# Variants of a minibinder against a Sphingomonas histidine kinase

The target was a histidine kinase from Sphingomonas.

Target sequence: MCHALVIEDDWLIADHIICLIEQAGATSIAQADTQDAAIEQARHRRPDIIVSDVKLLEGTGPAAVQRILSQYGDLPVIFVTGTPEDCIPFAPPMVILNKPVNDAVVVDTFRRLAPR

Starting binder sequence: QNLSRPEVEALIGRLLAFARRDGFGRPARLVDRIRLSNLSPEEKLARLRQIARDHPEFKRRYREYRRAASR

Predicted starting complex, target first:
């Protein structure tokens, strides 16, 4: 059982990510397109793993993640970004994947980090 | 954010299948026209975003479908 939170404000990109992480073993998925929505989704149901963009139209992925981790403790996080220098360091488990990213790398990284 | 050509084509396939399955005739025709075009992946994404703006019910129902399918 694996509940994933996807933080991405482009619904087409989010749909692609959802397809990949379903393939990788996510059994339920919440999607959030803003920093505040991500925090609310995590409150509604605690994620087992987070897949996040860095820049959002409203807020940032790292700020959302930082808030979620402060409330629920360490969780696996995958950032997918074209600007990895904008990521705030987090304690493991965290992985930063540079865009453009290979689908297989996303799937393999998710499988490696997702809790059983 | 950029998707590769295979990623865009897979996305188009999912949108088209949903549009046909759930009876969104005009979105289905528009998405199929994009699928068959020789547009770049970036141009295809731009056209898909326009379809979503012009057909907000199609976008909303597709997003609901994807969330239900992931349960």
């Amino acid at each position: 059982m694996c509940h994933a939170l996807v933080i991405e404000d482009d619904w087409l990109i989010a749909d692609h990510i959802i397809c990949l992480i379903e393939q990788a073993g996510a059994t339920s998925i919440a999607q959030a397109d803003t920093q505040d929505a991500a925090i609310e989704q995590a409150r509604h149901r605690r994620p087992d793993i987070i897949v996040s963009d860095v820049k959002l139209l409203e807020g940032t992925g790292p700020a959302a993640v930082q808030r979620i981790l402060s409330q629920y403790g360490d969780l696996p996080v995958i950032f997918v970004t074209g600007t990895p220098e904008d990521c705030i360091p987090f304690a493991p488990p965290m992985v930063i994947l540079n865009k453009p990213v290979n689908d297989a790398v996303v799937v393999d990284t998710f499988r490696r980090l997702a809790p059983r | 954010q950029n998707l590769s050509r295979p990623e865009v084509e897979a996305l188009i396939g999912r949108l088209l299948a949903f549009a046909r399955r759930d009876g969104f005739g005009r979105p289905a025709r528009l998405v199929d026209r994009i699928r068959l075009s020789n547009l770049s992946p970036e141009e295809k994404l731009a056209r898909l975003r326009q379809i979503a703006r012009d057909h907000p019910e199609f976008k909303r129902r597709y997003r609901e479908y994807r969330r239900a399918a992931s349960r």

All structures and binding outcomes here were predicted by modelling, not measured.

## R63H

The binder mutation R63H was predicted to weaken binding relative to the starting design. In helix 4, R63 had rested against the target's W11 and hydrogen-bonded to its Q31. The variant could not be placed reliably, so the histidine's contacts were unknown.

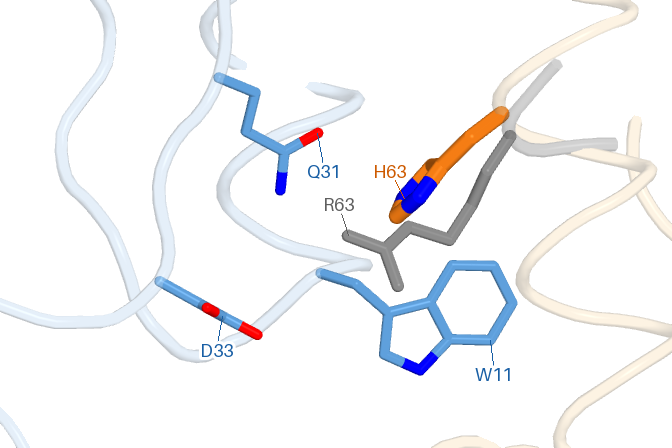
R63H, with the old side chain in gray, the new one in orange and target residues W11, Q31 and D33 in blue. The close-ups each come from a single predicted structure, whose polar contacts are dashed; only those that persist from model to model count as bonds in the text.

## R67V

Predicted affinity increased greatly with R67V, which was carried forward. The arginine in helix 4 had made no consistent contact, whereas valine packed against the target's strand residue I29. This hydrophobic contact probably outweighed the loss of a hydrogen bond between binder E7 and target H16.

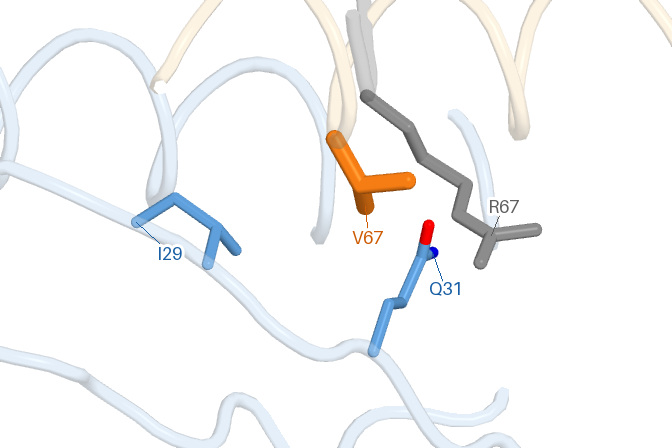
R67V beside target residues I29 and Q31.

## R49K and R66W

Together, R49K and R66W were expected to reduce affinity sharply against the best design so far. R49, in helix 3, had formed a salt bridge with target D10, and R66, in helix 4, had paired with target D15 and E22. Disturbing these charge pairs was a plausible cause, but the variant's placement was uncertain and neither mutation was tested alone.

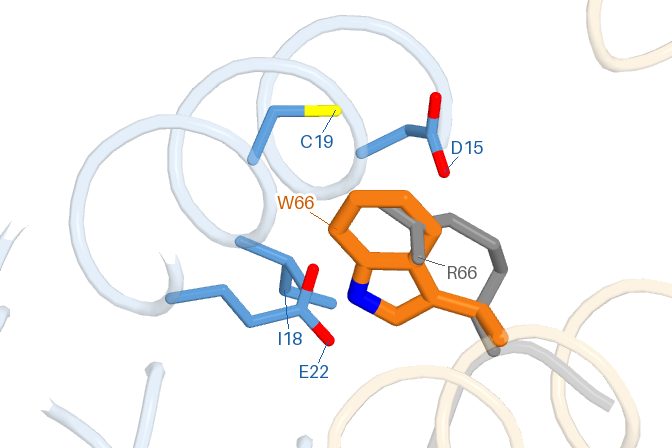
R66W, with the variant overlaid on the earlier design's pose, near target D15, I18, C19 and E22.

## E7A

The modelled interaction got much stronger with E7A, and the mutation was kept. The glutamate in helix 1 had leaned on target H16 but also lay close to the target's negatively charged D103. Alanine only grazed H16, suggesting that relief of charge repulsion mattered more than the packing given up.

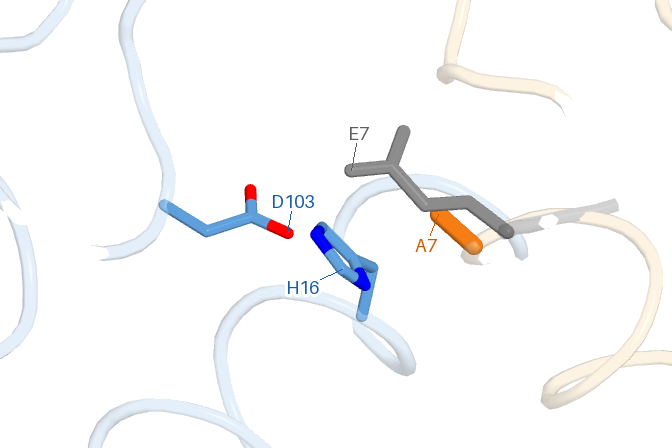
E7A with target residues H16 and D103.

## A52I

A52I caused a large decrease in predicted affinity. Both side chains at this helix 3 position touched target W11, but with isoleucine, binder L48 lost contact with target L12, and binder R66 stopped packing against target D15 and I18. The branched side chain may have been too bulky to let its neighbours settle.

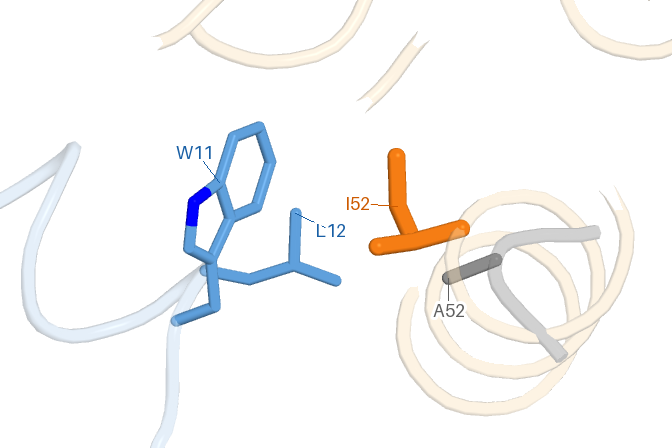
A52I next to target W11 and L12.

## R63H and S70F

Combining R63H with S70F was predicted to weaken binding. Histidine touched target Q31 but lacked the arginine's salt bridge to target D33. In the binder's terminal loop, phenylalanine spread over target I18, E22 and A26 through I29, while giving up the serine's hydrogen bond to the I29 backbone. Broader packing apparently did not repay the lost polar interactions.

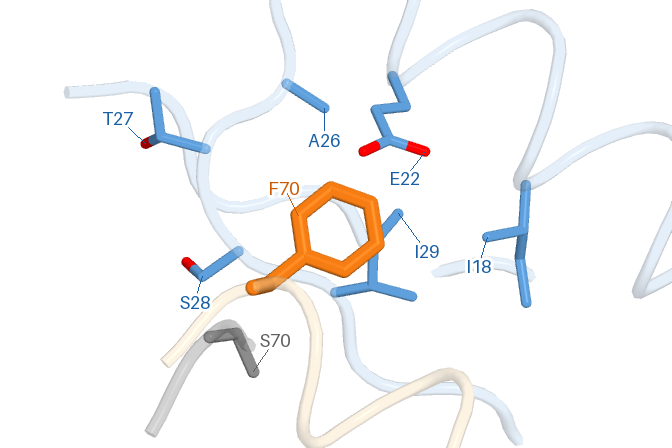
S70F, with the old binder overlaid on the new pose, among target I18, E22 and A26 through I29.

## Q1E and L45F

Predicted affinity decreased when Q1E and L45F were made together. The N-terminal residue still touched target K99, position 45 in helix 3 still touched target L12, and both now reached target I13. Meanwhile, binder R66 lost its packing against target I18. These shifts did not clearly explain the result or single out either mutation.

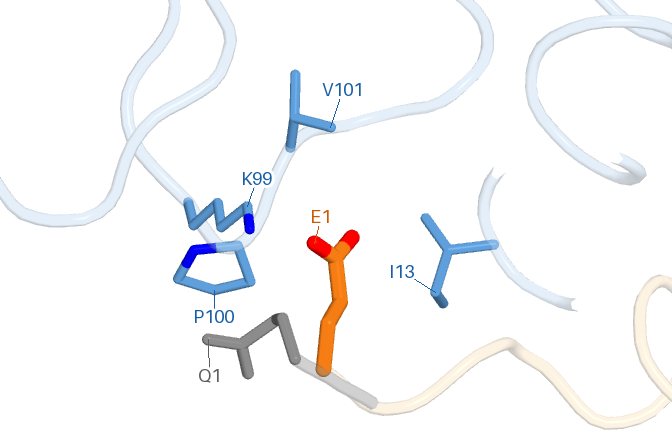
Q1E near target I13, K99, P100 and V101.

## D22E and A52G

The pair D22E and A52G was expected to enhance affinity, and both joined the best design so far. Binder position 22, in helix 1, had no persistent target contact with either side chain. Glycine only brushed target W11, where alanine had packed. Extra room for that ring would fit the A52I result, although the contribution of D22E could not be separated.

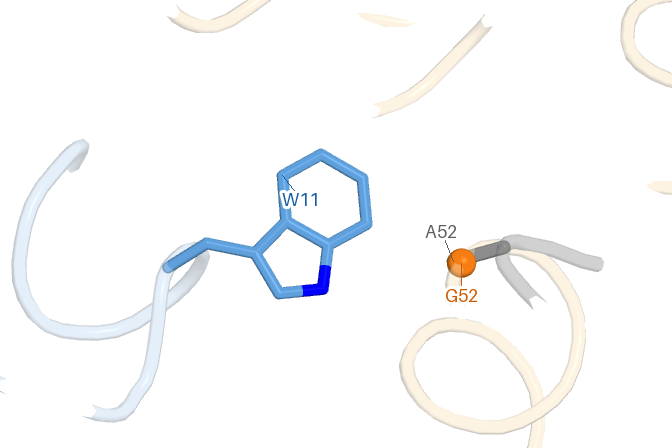
A52G beside target W11.

## L11E and L15I

With L11E and L15I, the modelled interaction became far weaker. In helix 1, binder L11 had covered target L12 and D15, and binder L15 had lain against target W11. No reliable pose emerged for the variant. A carboxylate between a hydrophobic residue and an aspartate was probably unfavorable, though isoleucine's different shape could also have contributed.

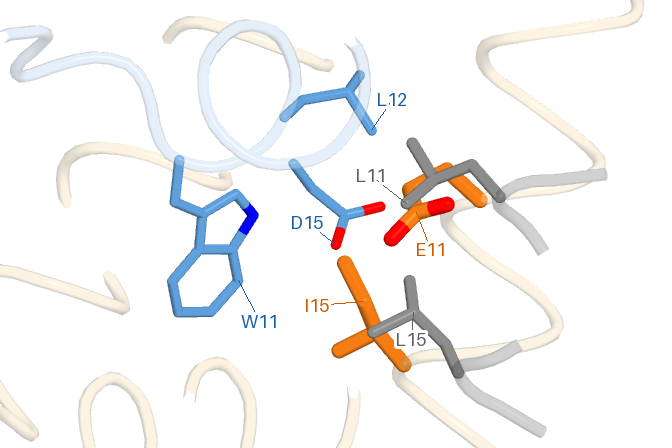
L11E and L15I with target W11, L12 and D15.

## R63Y

R63Y was predicted to weaken binding greatly. Tyrosine packed against target W11, A14 and Q31, but reproduced neither the arginine's hydrogen bond to Q31 nor its salt bridge to target D33. Binder V67 also left target I29, while binder S70 gained contact with target E22. As with histidine, a ring seemed a poor substitute for a long, positively charged side chain.

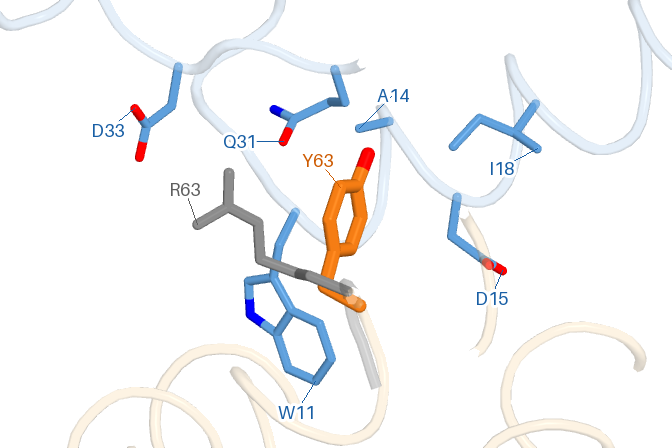
R63Y among target residues including W11, A14, Q31 and D33.

## L11V and V67I

L11V with V67I left predicted affinity about the same, and neither was kept. Valine at position 11 only skimmed target L12, D15 and H16. Isoleucine lightly touched target I29 and Q31, where V67 had packed along I29 through Q31. New contacts may have compensated: binder Q1 hydrogen-bonded to target D53, and binder A7 settled against target H16.

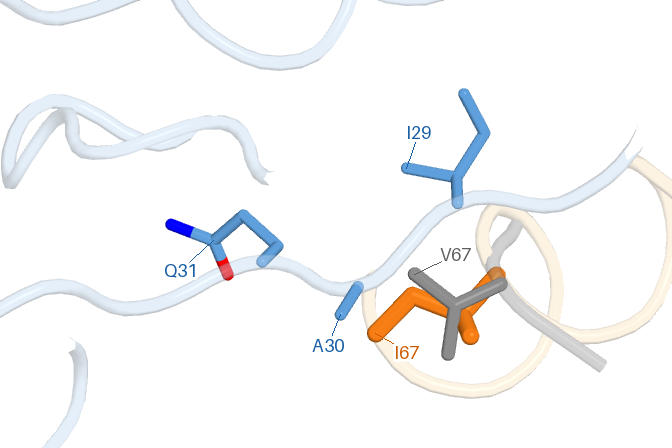
V67I alongside target I29, A30 and Q31.

## K59I

K59I, in helix 4, was expected to reduce affinity. Isoleucine met target W11 as lysine had, but binder L3, R14 and Y62 lost their packing against target I13, C19 and W11, respectively. Binder R63 gained hydrogen bonds to target Q31 and the backbone of target E8, which apparently did not offset those losses.

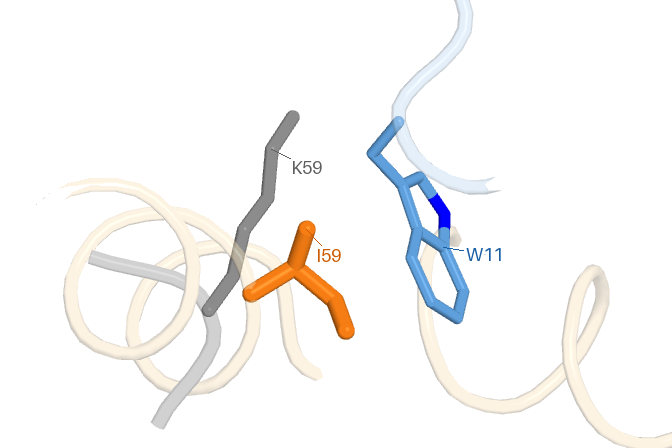
K59I next to target W11.

## L3A and F58Y

Predicted affinity fell steeply with L3A and F58Y. In the N-terminal loop, alanine lost the leucine's hold on target I13 and H16, while in helix 4, tyrosine engaged target W11 more fully than phenylalanine had. Binder R63 gained a hydrogen bond to the target's E8 backbone, but binder R14 and L45 came away from target C19 and L12. Lost hydrophobic packing was a likely cause, though neither mutation was isolated.

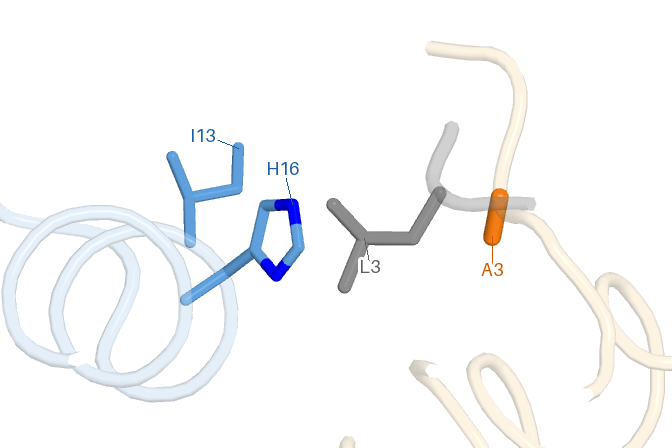
L3A with target I13 and H16.

## R63H and R66W

The variant carrying R63H and R66W had a much weaker modelled interaction. Histidine kept a hydrogen bond to target Q31 but lost target W11 and D33. Tryptophan scarcely reached target D15, where arginine had bonded to the backbone and formed salt bridges with both D15 and target E22. Binder V67 also lost target I29. The result again suggested that this acidic surface favored the arginines.

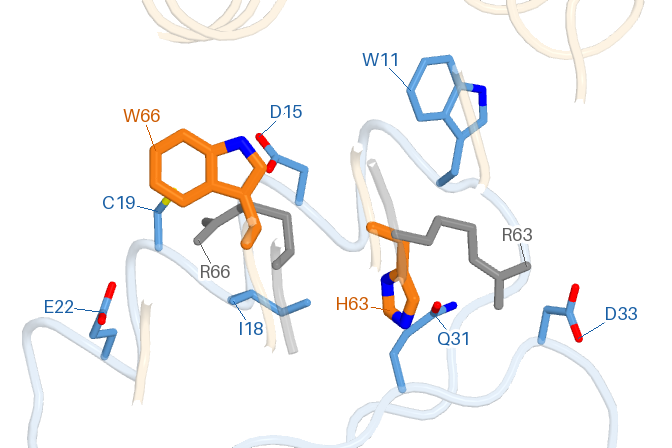
R66W and R63H among target residues including W11, D15, E22, Q31 and D33.

## Q1S

Q1S made little difference to predicted affinity and was not adopted. Glutamine had rested on target I13 and K99, which serine hardly touched, so that packing probably contributed little.

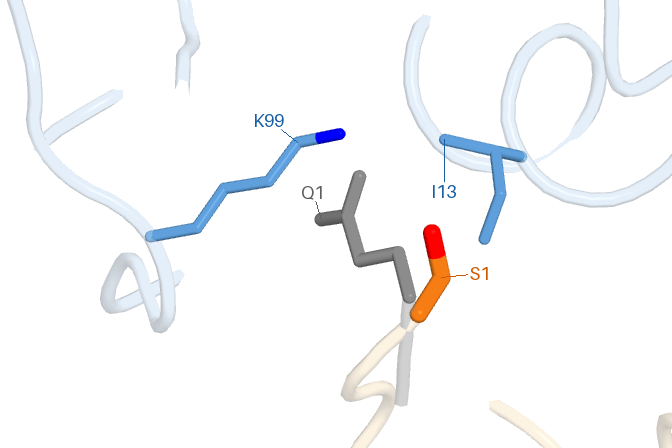
Q1S near target I13 and K99.

## Q1L

Expected affinity held roughly steady with Q1L, so glutamine stayed. Leucine retained target I13 and exchanged target K99 for H16 and V101, while binder L3 lost its contact with I13. The leucines may simply have traded coverage of the same patch.

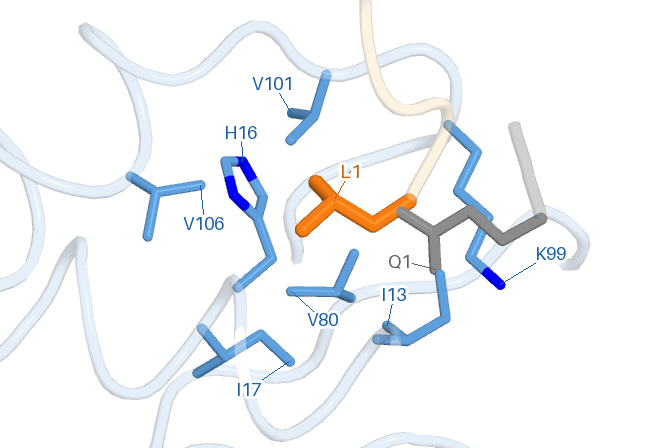
Q1L, with the old binder overlaid on the new pose, near target residues including I13, H16, K99 and V101.

## L11M

L11M was predicted to leave binding essentially unchanged and was not carried forward. Methionine kept the contact with target L12 but not with target D15, and binder Q1 gained a hydrogen bond to the backbone of target V101. Together with the valine variant, this suggested some tolerance for other hydrophobic side chains here.

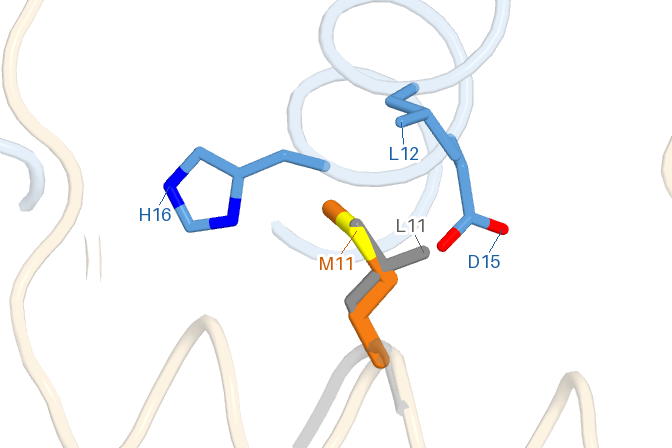
L11M beside target L12, D15 and H16.

## The design with E7A, D22E, A52G and R67V

The best design overall carried E7A, D22E, A52G and R67V. Its predicted affinity was far higher than that of the starting design, and its interface was modelled with confidence.

Final binder sequence: QNLSRPAVEALIGRLLAFARREGFGRPARLVDRIRLSNLSPEEKLARLRQIGRDHPEFKRRYREYRVAASR

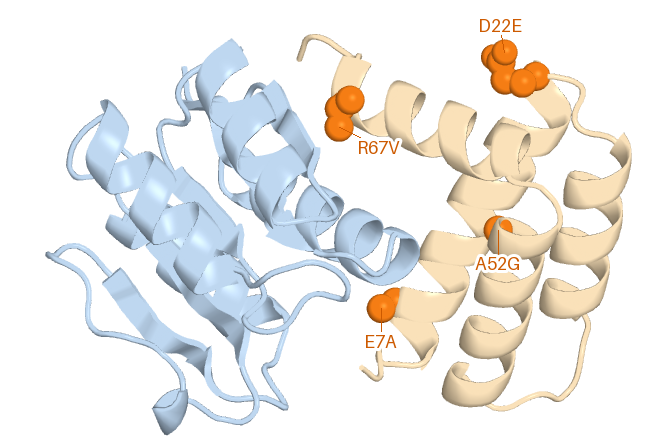
The whole final complex, with the target in pale blue, the binder in pale orange and the side chains that differ from the start as orange spheres.

The predictions favored a binder that covered the target's W11, L12 and I13 with nonpolar surface. Binder L15, K59 and Y62 surrounded W11, binder L11 and L45 covered L12, and binder L3 met I13. A compact hydrophobic residue at binder position 67 extended this packing to the target strand at I29 through Q31.

Around that patch, the models favored arginines facing the target's acids: binder R49 with target D10, R14 with target D15, R66 with target D15 and E22, and R63 with target D33. The evidence was most direct for R63, which also hydrogen-bonded to target Q31, whereas R14 was never varied. Binder position 1 tolerated serine or leucine, and position 11 tolerated methionine.

The predictions argued against an acid at binder position 7 near target D103, bulk at position 52, isoleucine at 59 and aromatic rings at 63. Less directly, the paired mutations cautioned against an acid at binder position 11, a shortened side chain at 3 and tryptophan at 66.